Engineer: The target is the protein with UniProt accession B9LUV3: MVSLGLVVARFNDSVTEPMAEAAREAATDRDAVIVDEVSVPGAYDSPLAADRLARRDDVDAVAVVGAIVTGDTDHDHVIASATADKLTQVSLDRDTPVTFGVSGPGMSGAEARERIDKGADAAEAAIDLADELD

The starting binder is this antibody Fv, numbered sequentially along each chain: VH: QVQLVQSGAEVKKPGASVKVSCKGSGYTFTRYWMHWVRQAPGQRLEWIGEIYPGDSDTYYNQKFKGRVTLTVDISASTAYMELSSLRSEDTAVYYCARGRWTYKTGSYMDVWGQGTLVTVSS VL: DVVMTQSPLSLPVTPGEPASISCRSSQSLLYSRGNTYLSWYLQKPGQSPQLLIYGISNTFSGVPDRFSGSGSGTDFTLKISRVEAEDVGVYYCMQGTHYPYTFGQGTKVEIK

Modelled complex:
């Protein structure tokens, strides 16, 4: 049974709260357990929370869900890339899977609900990595 | 007690605009979607759009092609729907409805306002 | 837009009889991982719509247990096991999987 840490960014919570729900349901469906959740203001704040969870002996993997809301497409891509880079560094430093389910940038209203499923994808990927690399 | 109370009936001429208000009480206004749905006389319900007051995330039915604007005033716990360039076929009862969205169940509208009749006539 | 087609459009019933309303969608309402976004509403004469069923089969709080929903994919059913006089009105299905959200034509249930 995989024990997960979950980091949830609160920015754009119309998206990130459903993403977190999707992640929790995916974990339950895979017989994994979320041992702790950490709420952070935005996706850019998630690497510190992920690091704290990944340090724990009772955490096998960390899933991060967040949103990058676009009003400035170049800036949003920079933030997303920087966040992903630092989360990858946490994963390597802690020898612990860290996955990143991010919504954005630049989606139409018709595409908005695809964002939610990325939360489930992140949890499933974290579980798969924990199982594969143990 | 969760309630949605809408502004009163309106009579408008073609080409005008209307702004309908919907005041929510008895719940945390910023944690639920607000939907707008209309019903022309004898017709089915028609979804106009939704807004999440917590972050102003907003989705519109493309049928209204930029004629509709959804807004909120958080301090007043009030949602607004403005429909411009009115036509006679816009005559309908306009409802606000509080909505939930969950990954398991999708969107559903659990509390509805009393409706606001908007009549568009020459 | 996803077209929702209800059958029948008019349903005269005798009190105490069962009733069944069909709702079909022009596209699958499956969102992801088995989740399907279909809800049912009742609009009683002169009233606003009220929620009956959400997520195909979940009965909303305060709705009598004689109401049940079922279905999958494109085919959905609302059942009333024993129609009461208070159940008259127009029943609408609504899909929430595809923007824009769309309603069926309505099924008018009335006492004959």
């Amino acid at each position: 049974m995989v024990s997960l840490g979950l980091v949830v960014a609160r920015f754009n919570d119309s998206v990130t709260e459903p993403m977190a729900e999707a992640a929790r349901e995916a974990a339950t469906d895979r017989d994994a357990v979320i041992v702790d959740e950490v709420s952070v203001p935005g996706a850019y704040d998630s690497p510190l929370a992920a690091d704290r969870l990944a340090r724990r002996d009772d955490v096998d993997a960390v899933a991060v869900v967040g949103a990058i809301v676009t009003g400035d497409t170049d800036h949003d891509h920079v933030i997303a890339s920087a966040t992903a880079d630092k989360l990858t560094q946490v994963s390597l430093d802690r020898d612990t899977p860290v996955t990143f389910g991010v919504s954005g940038p630049g989606m139409s209203g018709a595409e908005a609900r695809e964002r939610i499923d990325k939360g489930a994808d992140a949890a499933e990927a974290a579980i798969d990595l924990a199982d594969e690399l143990d | 007690q969760v309630q949605l109370v809408q502004s009163g009936a309106e009579v408008k001429k073609p080409g005008a605009s209307v702004k309908v208000s919907c005041k929510g009480s008895g719940y945390t206004f910023t944690r639920y979607w607000m939907h707008w749905v209309r019903q022309a006389p004898g017709q089915r319900l028609e979804w106009i759009g939704e807004i999440y007051p917590g972050d102003s995330d907003t989705y519109y039915n493309q049928k209204f092609k930029g004629r509709v604007t959804l807004t909120v005033d958080i301090s007043a716990s009030t949602a607004y729907m403005e429909l411009s360039s009115l036509r006679s076929e816009d005559t309908a009862v306009y409802y606000c409805a509080r909505g939930r969205w969950t990954y398991k169940t999708g969107s559903y509208m659990d509390v509805w306002g009393q409706g606001t009749l908007v009549t568009v006539s020459s | 837009d996803v077209v929702m087609t209800q059958s029948p459009l008019s349903l005269p019933v005798t009190p105490g009889e069962p009733a069944s309303i069909s709702c079909r969608s022009s596209q699958s309402l499956l969102y992801s991982r088995g989740n399907t976004y279909l809800s049912w509403y009742l609009q009683k004469p002169g009233q606003s719509p009220q929620l009956l069923i959400y997520g195909i089969s979940n009965t909303f709080s305060g709705v009598p247990d004689r109401f049940s929903g079922s279905g999958s994919g494109t085919d959905f059913t609302l059942k009333i096991s024993r129609v009461e006089a208070e159940d008259v009105g127009v029943y609408y299905c609504m899909q929430g999987t595809h923007y824009p959200y769309t309603f069926g034509q309505g099924t008018k249930v009335e006492i004959k």

Where do they meet?

Analyst: At a mostly helical site. Target Arg113 sits among heavy-chain Glu50 and Trp101 and light-chain Tyr31, Tyr99 and Tyr101. Light-chain Arg33 pairs with target Asp117, Asp121 and Glu124, while CDR-H2 covers target Asn12 to Ser14. All structures and outcomes here are computed predictions, untested by experiment.

Engineer: What happens with heavy-chain p.Trp33Asn and p.Tyr59Arg?

Analyst: Predicted affinity falls sharply, so the start remains the running best. The tryptophan lay against target Ser14, and the tyrosine against target Gly109 and Ala112. Losing those rings may be costly, but the candidate cannot be placed reliably enough to read its contacts.

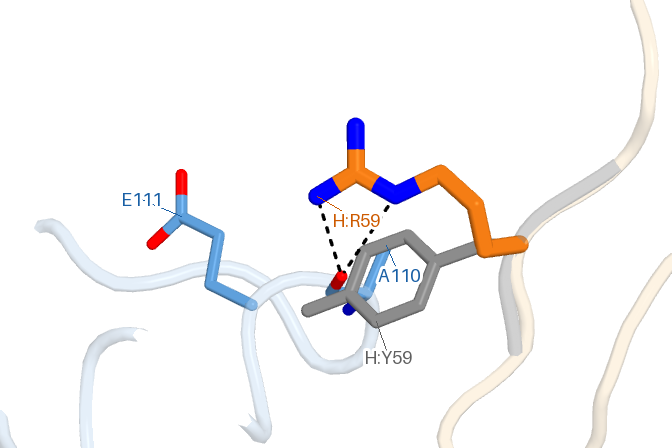
Heavy-chain p.Tyr59Arg near target Ala110 and Glu111, with the old binder overlaid on the new pose, the old side chain gray, the new orange and target residues blue. Here and below, any dashes link polar atoms that lie close in one sampled model; the description keeps to bonds found in a majority of the models.

Engineer: And heavy-chain p.Arg31Lys with light-chain p.Tyr99Trp?

Analyst: A slight predicted gain, and both carry forward. In CDR-H1, the arginine had no stable contact, whereas lysine forms a salt bridge with target Asp13, despite approaching the positive target Arg10. In CDR-L3, tryptophan keeps the packing against target Arg113, loses the hydrogen bond to it, and trades target Gly109 for Ala110. Neither mutation can be credited alone.

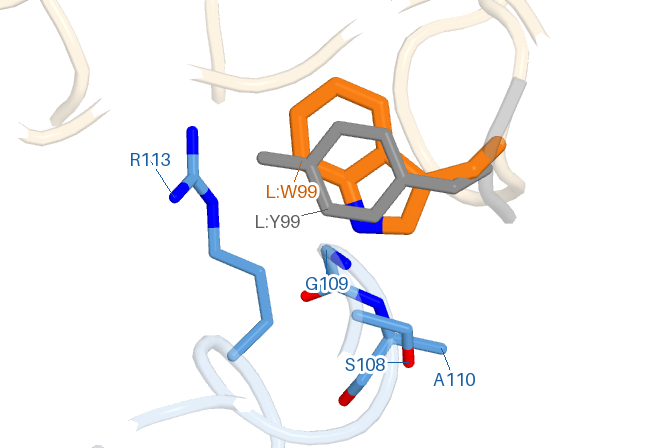
Light-chain p.Tyr99Trp with target Ser108, Gly109, Ala110 and Arg113.

Engineer: How about heavy-chain p.Lys31Tyr and p.Glu50Trp, plus light-chain p.Tyr101Trp?

Analyst: The modelled interaction gets much weaker, and none is kept. The replaced residues supplied salt bridges to target Asp13 and Arg113 and a hydrogen bond to that arginine. Bulky neutral rings cannot replace charge pairing and may crowd the site, though the new arrangement is too uncertain to tell.

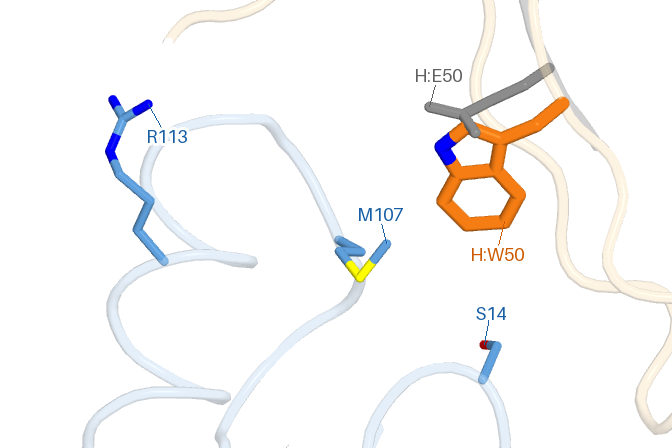
Heavy-chain p.Glu50Trp with target Ser14, Met107 and Arg113.

Engineer: What about heavy-chain p.Asp57Glu with light-chain p.Thr59Arg and p.Trp99Tyr?

Analyst: Predicted binding is improved, making this the running best. The longer acid in CDR-H2 leaves target Ser14 for a hydrogen bond with target Asn12 and a salt bridge with Arg115. The restored tyrosine regains its hydrogen bond to target Arg113, while the CDR-L2 arginine finds no lasting partner. The new polar contacts plausibly help, but their shares are unknown.

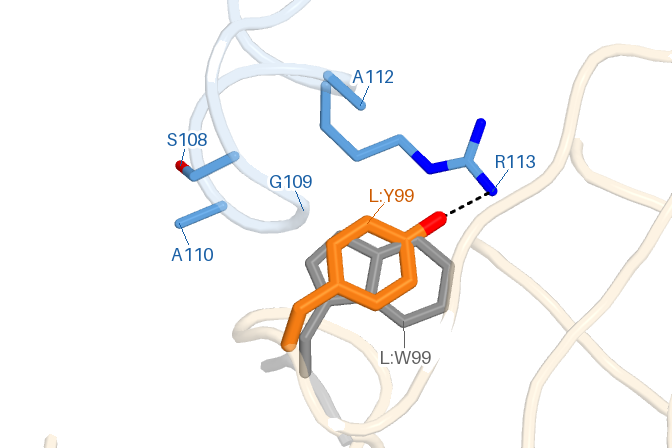
Light-chain p.Trp99Tyr with target Gly109, Ala110, Ala112 and Arg113.

Engineer: And heavy-chain p.Glu57Asp with p.Gly99Asp?

Analyst: The pair is predicted to be harmful and is dropped. Shortening heavy-chain residue 57 returns it from target Asn12 and Arg115 to Ser14. Heavy-chain residue 99 stays off the target in either form. The cost could come from the lost salt bridge or from replacing a flexible glycine in CDR-H3.

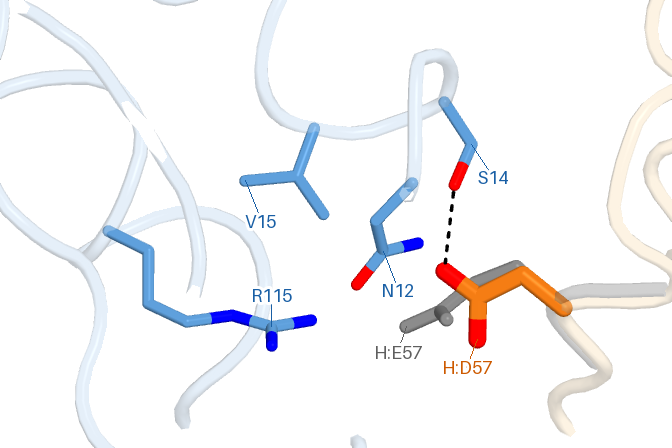
Heavy-chain p.Glu57Asp with target Asn12, Ser14, Val15 and Arg115.

Engineer: What do light-chain p.Asn35Lys, p.Arg59Thr and p.Gly96Ser do?

Analyst: Predicted binding is essentially unchanged, so the running best stands. Lysine gives CDR-L1 a salt bridge to target Glu25 that asparagine lacked, serine only grazes target Arg113, and light-chain residue 59 remains unengaged. An added charge pair evidently does not guarantee a predicted gain.

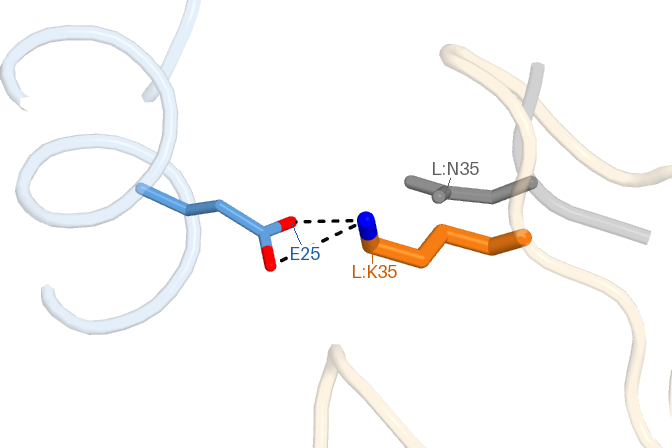
Light-chain p.Asn35Lys with target Glu25.

Engineer: Suppose heavy-chain p.Glu57Asn joins light-chain p.Tyr31Trp and p.Gly96Ser?

Analyst: Predicted affinity holds about level, and the candidate is set aside. Asparagine bonds to target Ser14 instead of Asn12 and Arg115. In CDR-L1, tryptophan still rests on target Arg113, but its hydrogen bond goes to target Asp117 rather than the arginine's backbone. Serine adds a backbone hydrogen bond with target Arg113, while light-chain Arg33 loses its bridge to target Asp117. These exchanges may cancel.

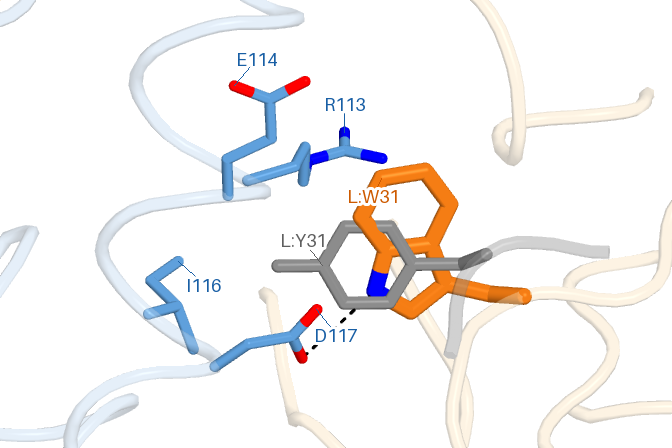
Light-chain p.Tyr31Trp with target Arg113, Glu114, Ile116 and Asp117.

Engineer: And light-chain p.Arg59Thr alone?

Analyst: It is predicted to be harmless, with no gain to displace the running best. Neither side chain holds on to the target. Contacts elsewhere rearrange, notably around target Arg113, but this arginine seems to have contributed little to the earlier improvement.

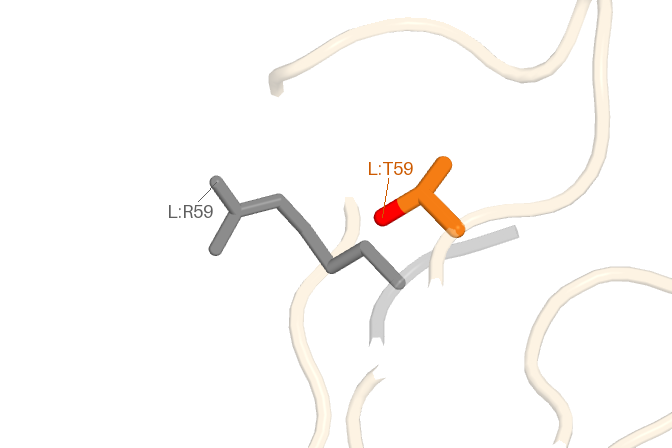
Light-chain p.Arg59Thr, with no target residue near enough to draw.

Engineer: What about heavy-chain p.Glu57Asn and p.Ser107Asp with light-chain p.Ser32His, p.Asn35Lys and p.Arg59Thr?

Analyst: Predicted affinity rises slightly, and all five enter the running best. Aspartate gives a previously unengaged CDR-H3 position a salt bridge to target Arg113. Histidine replaces serine's hydrogen bond to target Asp117 with one to Glu114 and lies against both acids. Asparagine again trades target Asn12 and Arg115 for Ser14, lysine reaches target Glu25, and threonine stays clear. Those last three appeared in neutral candidates, which suggests a role for the aspartate or histidine, though neither is isolated.

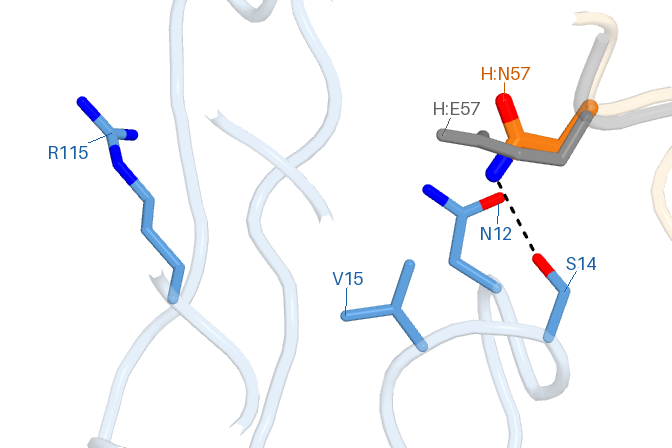
Heavy-chain p.Glu57Asn with target Asn12, Ser14, Val15 and Arg115.

Engineer: From there, light-chain p.Tyr31Trp, p.His32Ser and p.Gly96Ser?

Analyst: There is no clear predicted gain or loss, so none carries forward. Light-chain Trp31 and Ser32 hydrogen-bond to target Asp117, replacing bonds to the target's Arg113 backbone and Glu114. Light-chain Ser96 gains a backbone hydrogen bond with target Arg113, but heavy-chain Glu50 loses its salt bridge there, perhaps offsetting it.

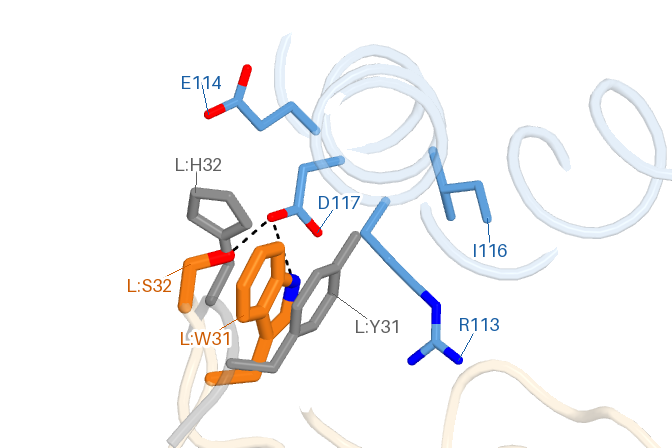
Light-chain p.Tyr31Trp and p.His32Ser with target Arg113, Glu114, Ile116 and Asp117.

Engineer: And heavy-chain p.Arg100Lys with light-chain p.Tyr31Trp?

Analyst: The modelled interaction is about as strong as before, and the running best stays. The CDR-H3 swap preserves a positive charge that has no regular target partner. Tryptophan gives up tyrosine's contacts with target Arg113 and leans on target Glu114, while heavy-chain Trp33 picks up packing against the arginine.

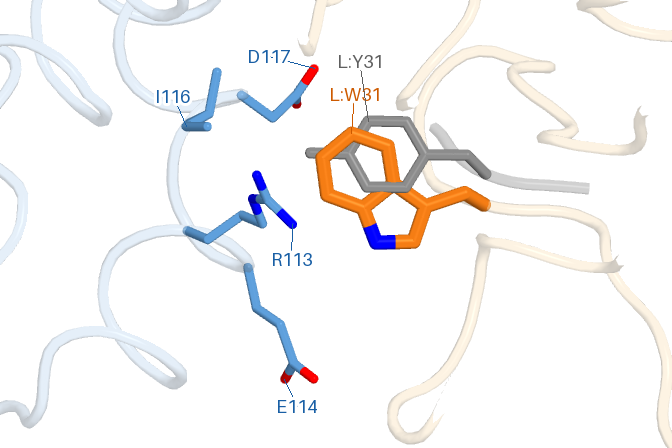
Light-chain p.Tyr31Trp beside target Arg113, Glu114, Ile116 and Asp117.

Engineer: What does light-chain p.Tyr31Trp do by itself?

Analyst: It leaves predicted binding practically unchanged and is not adopted. The ring again moves from target Arg113 to Glu114, with heavy-chain Trp33 meeting the arginine. The tyrosine's hydrogen bond therefore looks dispensable, at least when another aromatic takes its place.

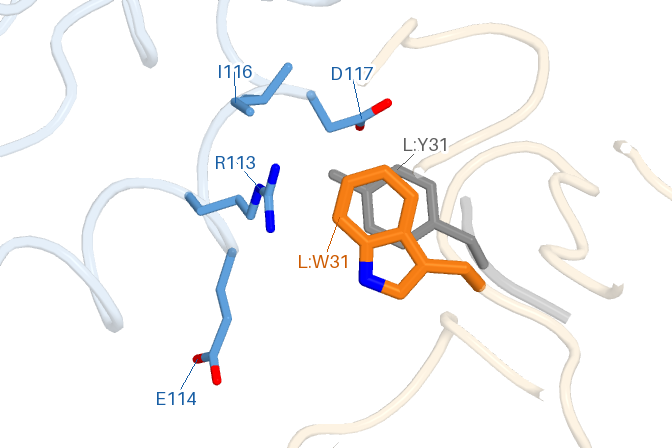
Target Arg113, Glu114, Ile116 and Asp117 around light-chain p.Tyr31Trp.

Engineer: And light-chain p.Tyr31Trp paired with p.Gly96Ser?

Analyst: The pair is predicted to be harmless but no help, leaving the running best in place. Tryptophan makes the same shift to target Glu114, and serine, like the glycine before it, has no consistent contact. Its bond to target Arg113 apparently depends on its neighbours.

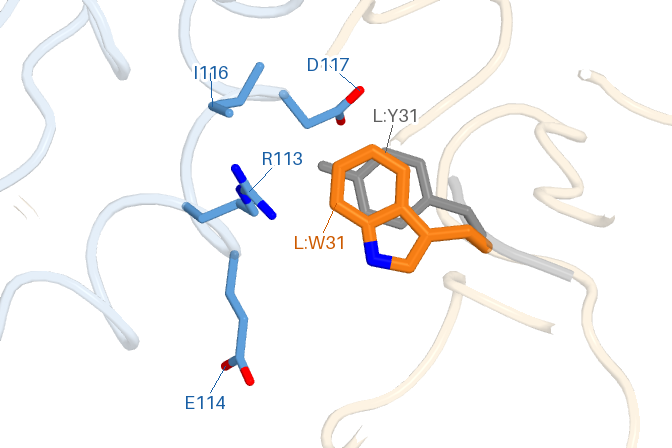
Light-chain p.Tyr31Trp near target Arg113, Glu114, Ile116 and Asp117.

Engineer: How about light-chain p.Tyr31Trp, p.His32Asn and p.Gly96Ser?

Analyst: Predicted affinity hardly moves, and these are not kept. Tryptophan lies against target Ala110 and Arg113. It and the asparagine hydrogen-bond to target Asp117, in place of the target's Arg113 backbone and Glu114. Serine's backbone bond with target Arg113 appears while the salt bridge from heavy-chain Glu50 disappears, possibly another even trade.

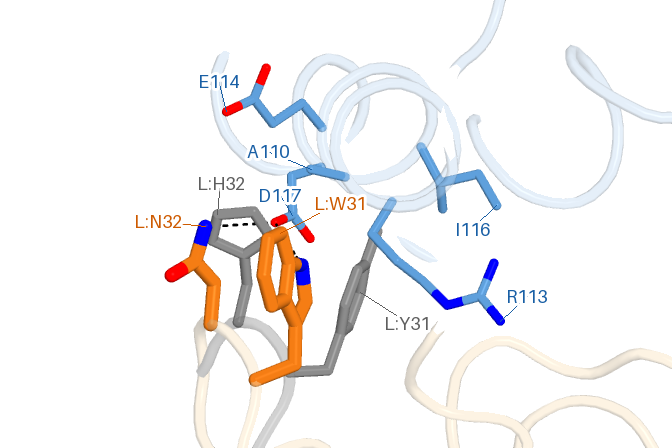
Light-chain p.Tyr31Trp and p.His32Asn with target Ala110, Arg113, Glu114 and Asp117.

Engineer: Which design comes out best overall?

Analyst: The one carrying heavy-chain p.Arg31Lys, p.Asp57Asn and p.Ser107Asp with light-chain p.Ser32His and p.Asn35Lys. Its predicted binding is greatly improved over the start, with moderate confidence in the modelled interface. Its sequence is: VH: QVQLVQSGAEVKKPGASVKVSCKGSGYTFTKYWMHWVRQAPGQRLEWIGEIYPGDSNTYYNQKFKGRVTLTVDISASTAYMELSSLRSEDTAVYYCARGRWTYKTGDYMDVWGQGTLVTVSS VL: DVVMTQSPLSLPVTPGEPASISCRSSQSLLYHRGKTYLSWYLQKPGQSPQLLIYGISNTFSGVPDRFSGSGSGTDFTLKISRVEAEDVGVYYCMQGTHYPYTFGQGTKVEIK

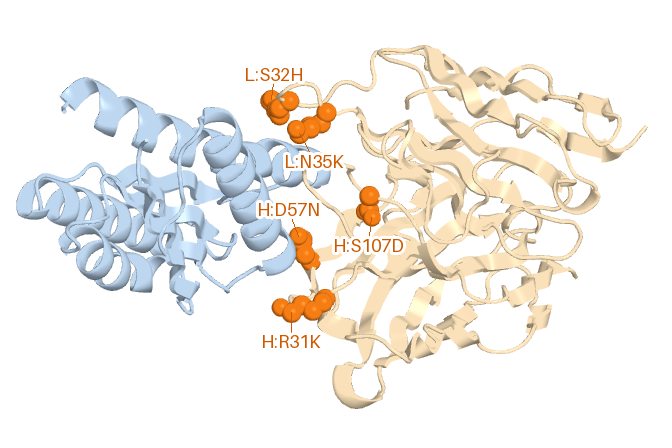
The final complex, with the target pale blue, the binder pale orange and side chains that differ from the start as orange spheres.

Engineer: So what does this target want from a binder?

Analyst: The predictions favor surrounding target Arg113 with acids, at heavy-chain 50 and 107, and aromatic rings, at heavy-chain 101 and light-chain 31, 99 and 101. Acids complement its charge, while rings cover its long side chain. Light-chain 31 accepts tyrosine or tryptophan.

The target's acids are met by positive or polar side chains: heavy-chain Lys31 for Asp13, light-chain Lys35 for Glu25, light-chain His32 for Glu114, and light-chain Arg33 for Asp117, Asp121 and Glu124. Heavy-chain Tyr103 covers the helix around target Glu21, and heavy-chain Asp55 and Asn57 hydrogen-bond to target Ser14. Every predicted gain comes from a combination, so the pattern is better supported than any single mutation.

The predictions argue against replacing heavy-chain Trp33 and Tyr59 together with polar residues, exchanging salt-bridging side chains for bulky rings, and combining aspartates at heavy-chain 57 and 99. Merely swapping one hydrogen bond for another around target Asp117 offers little expected benefit.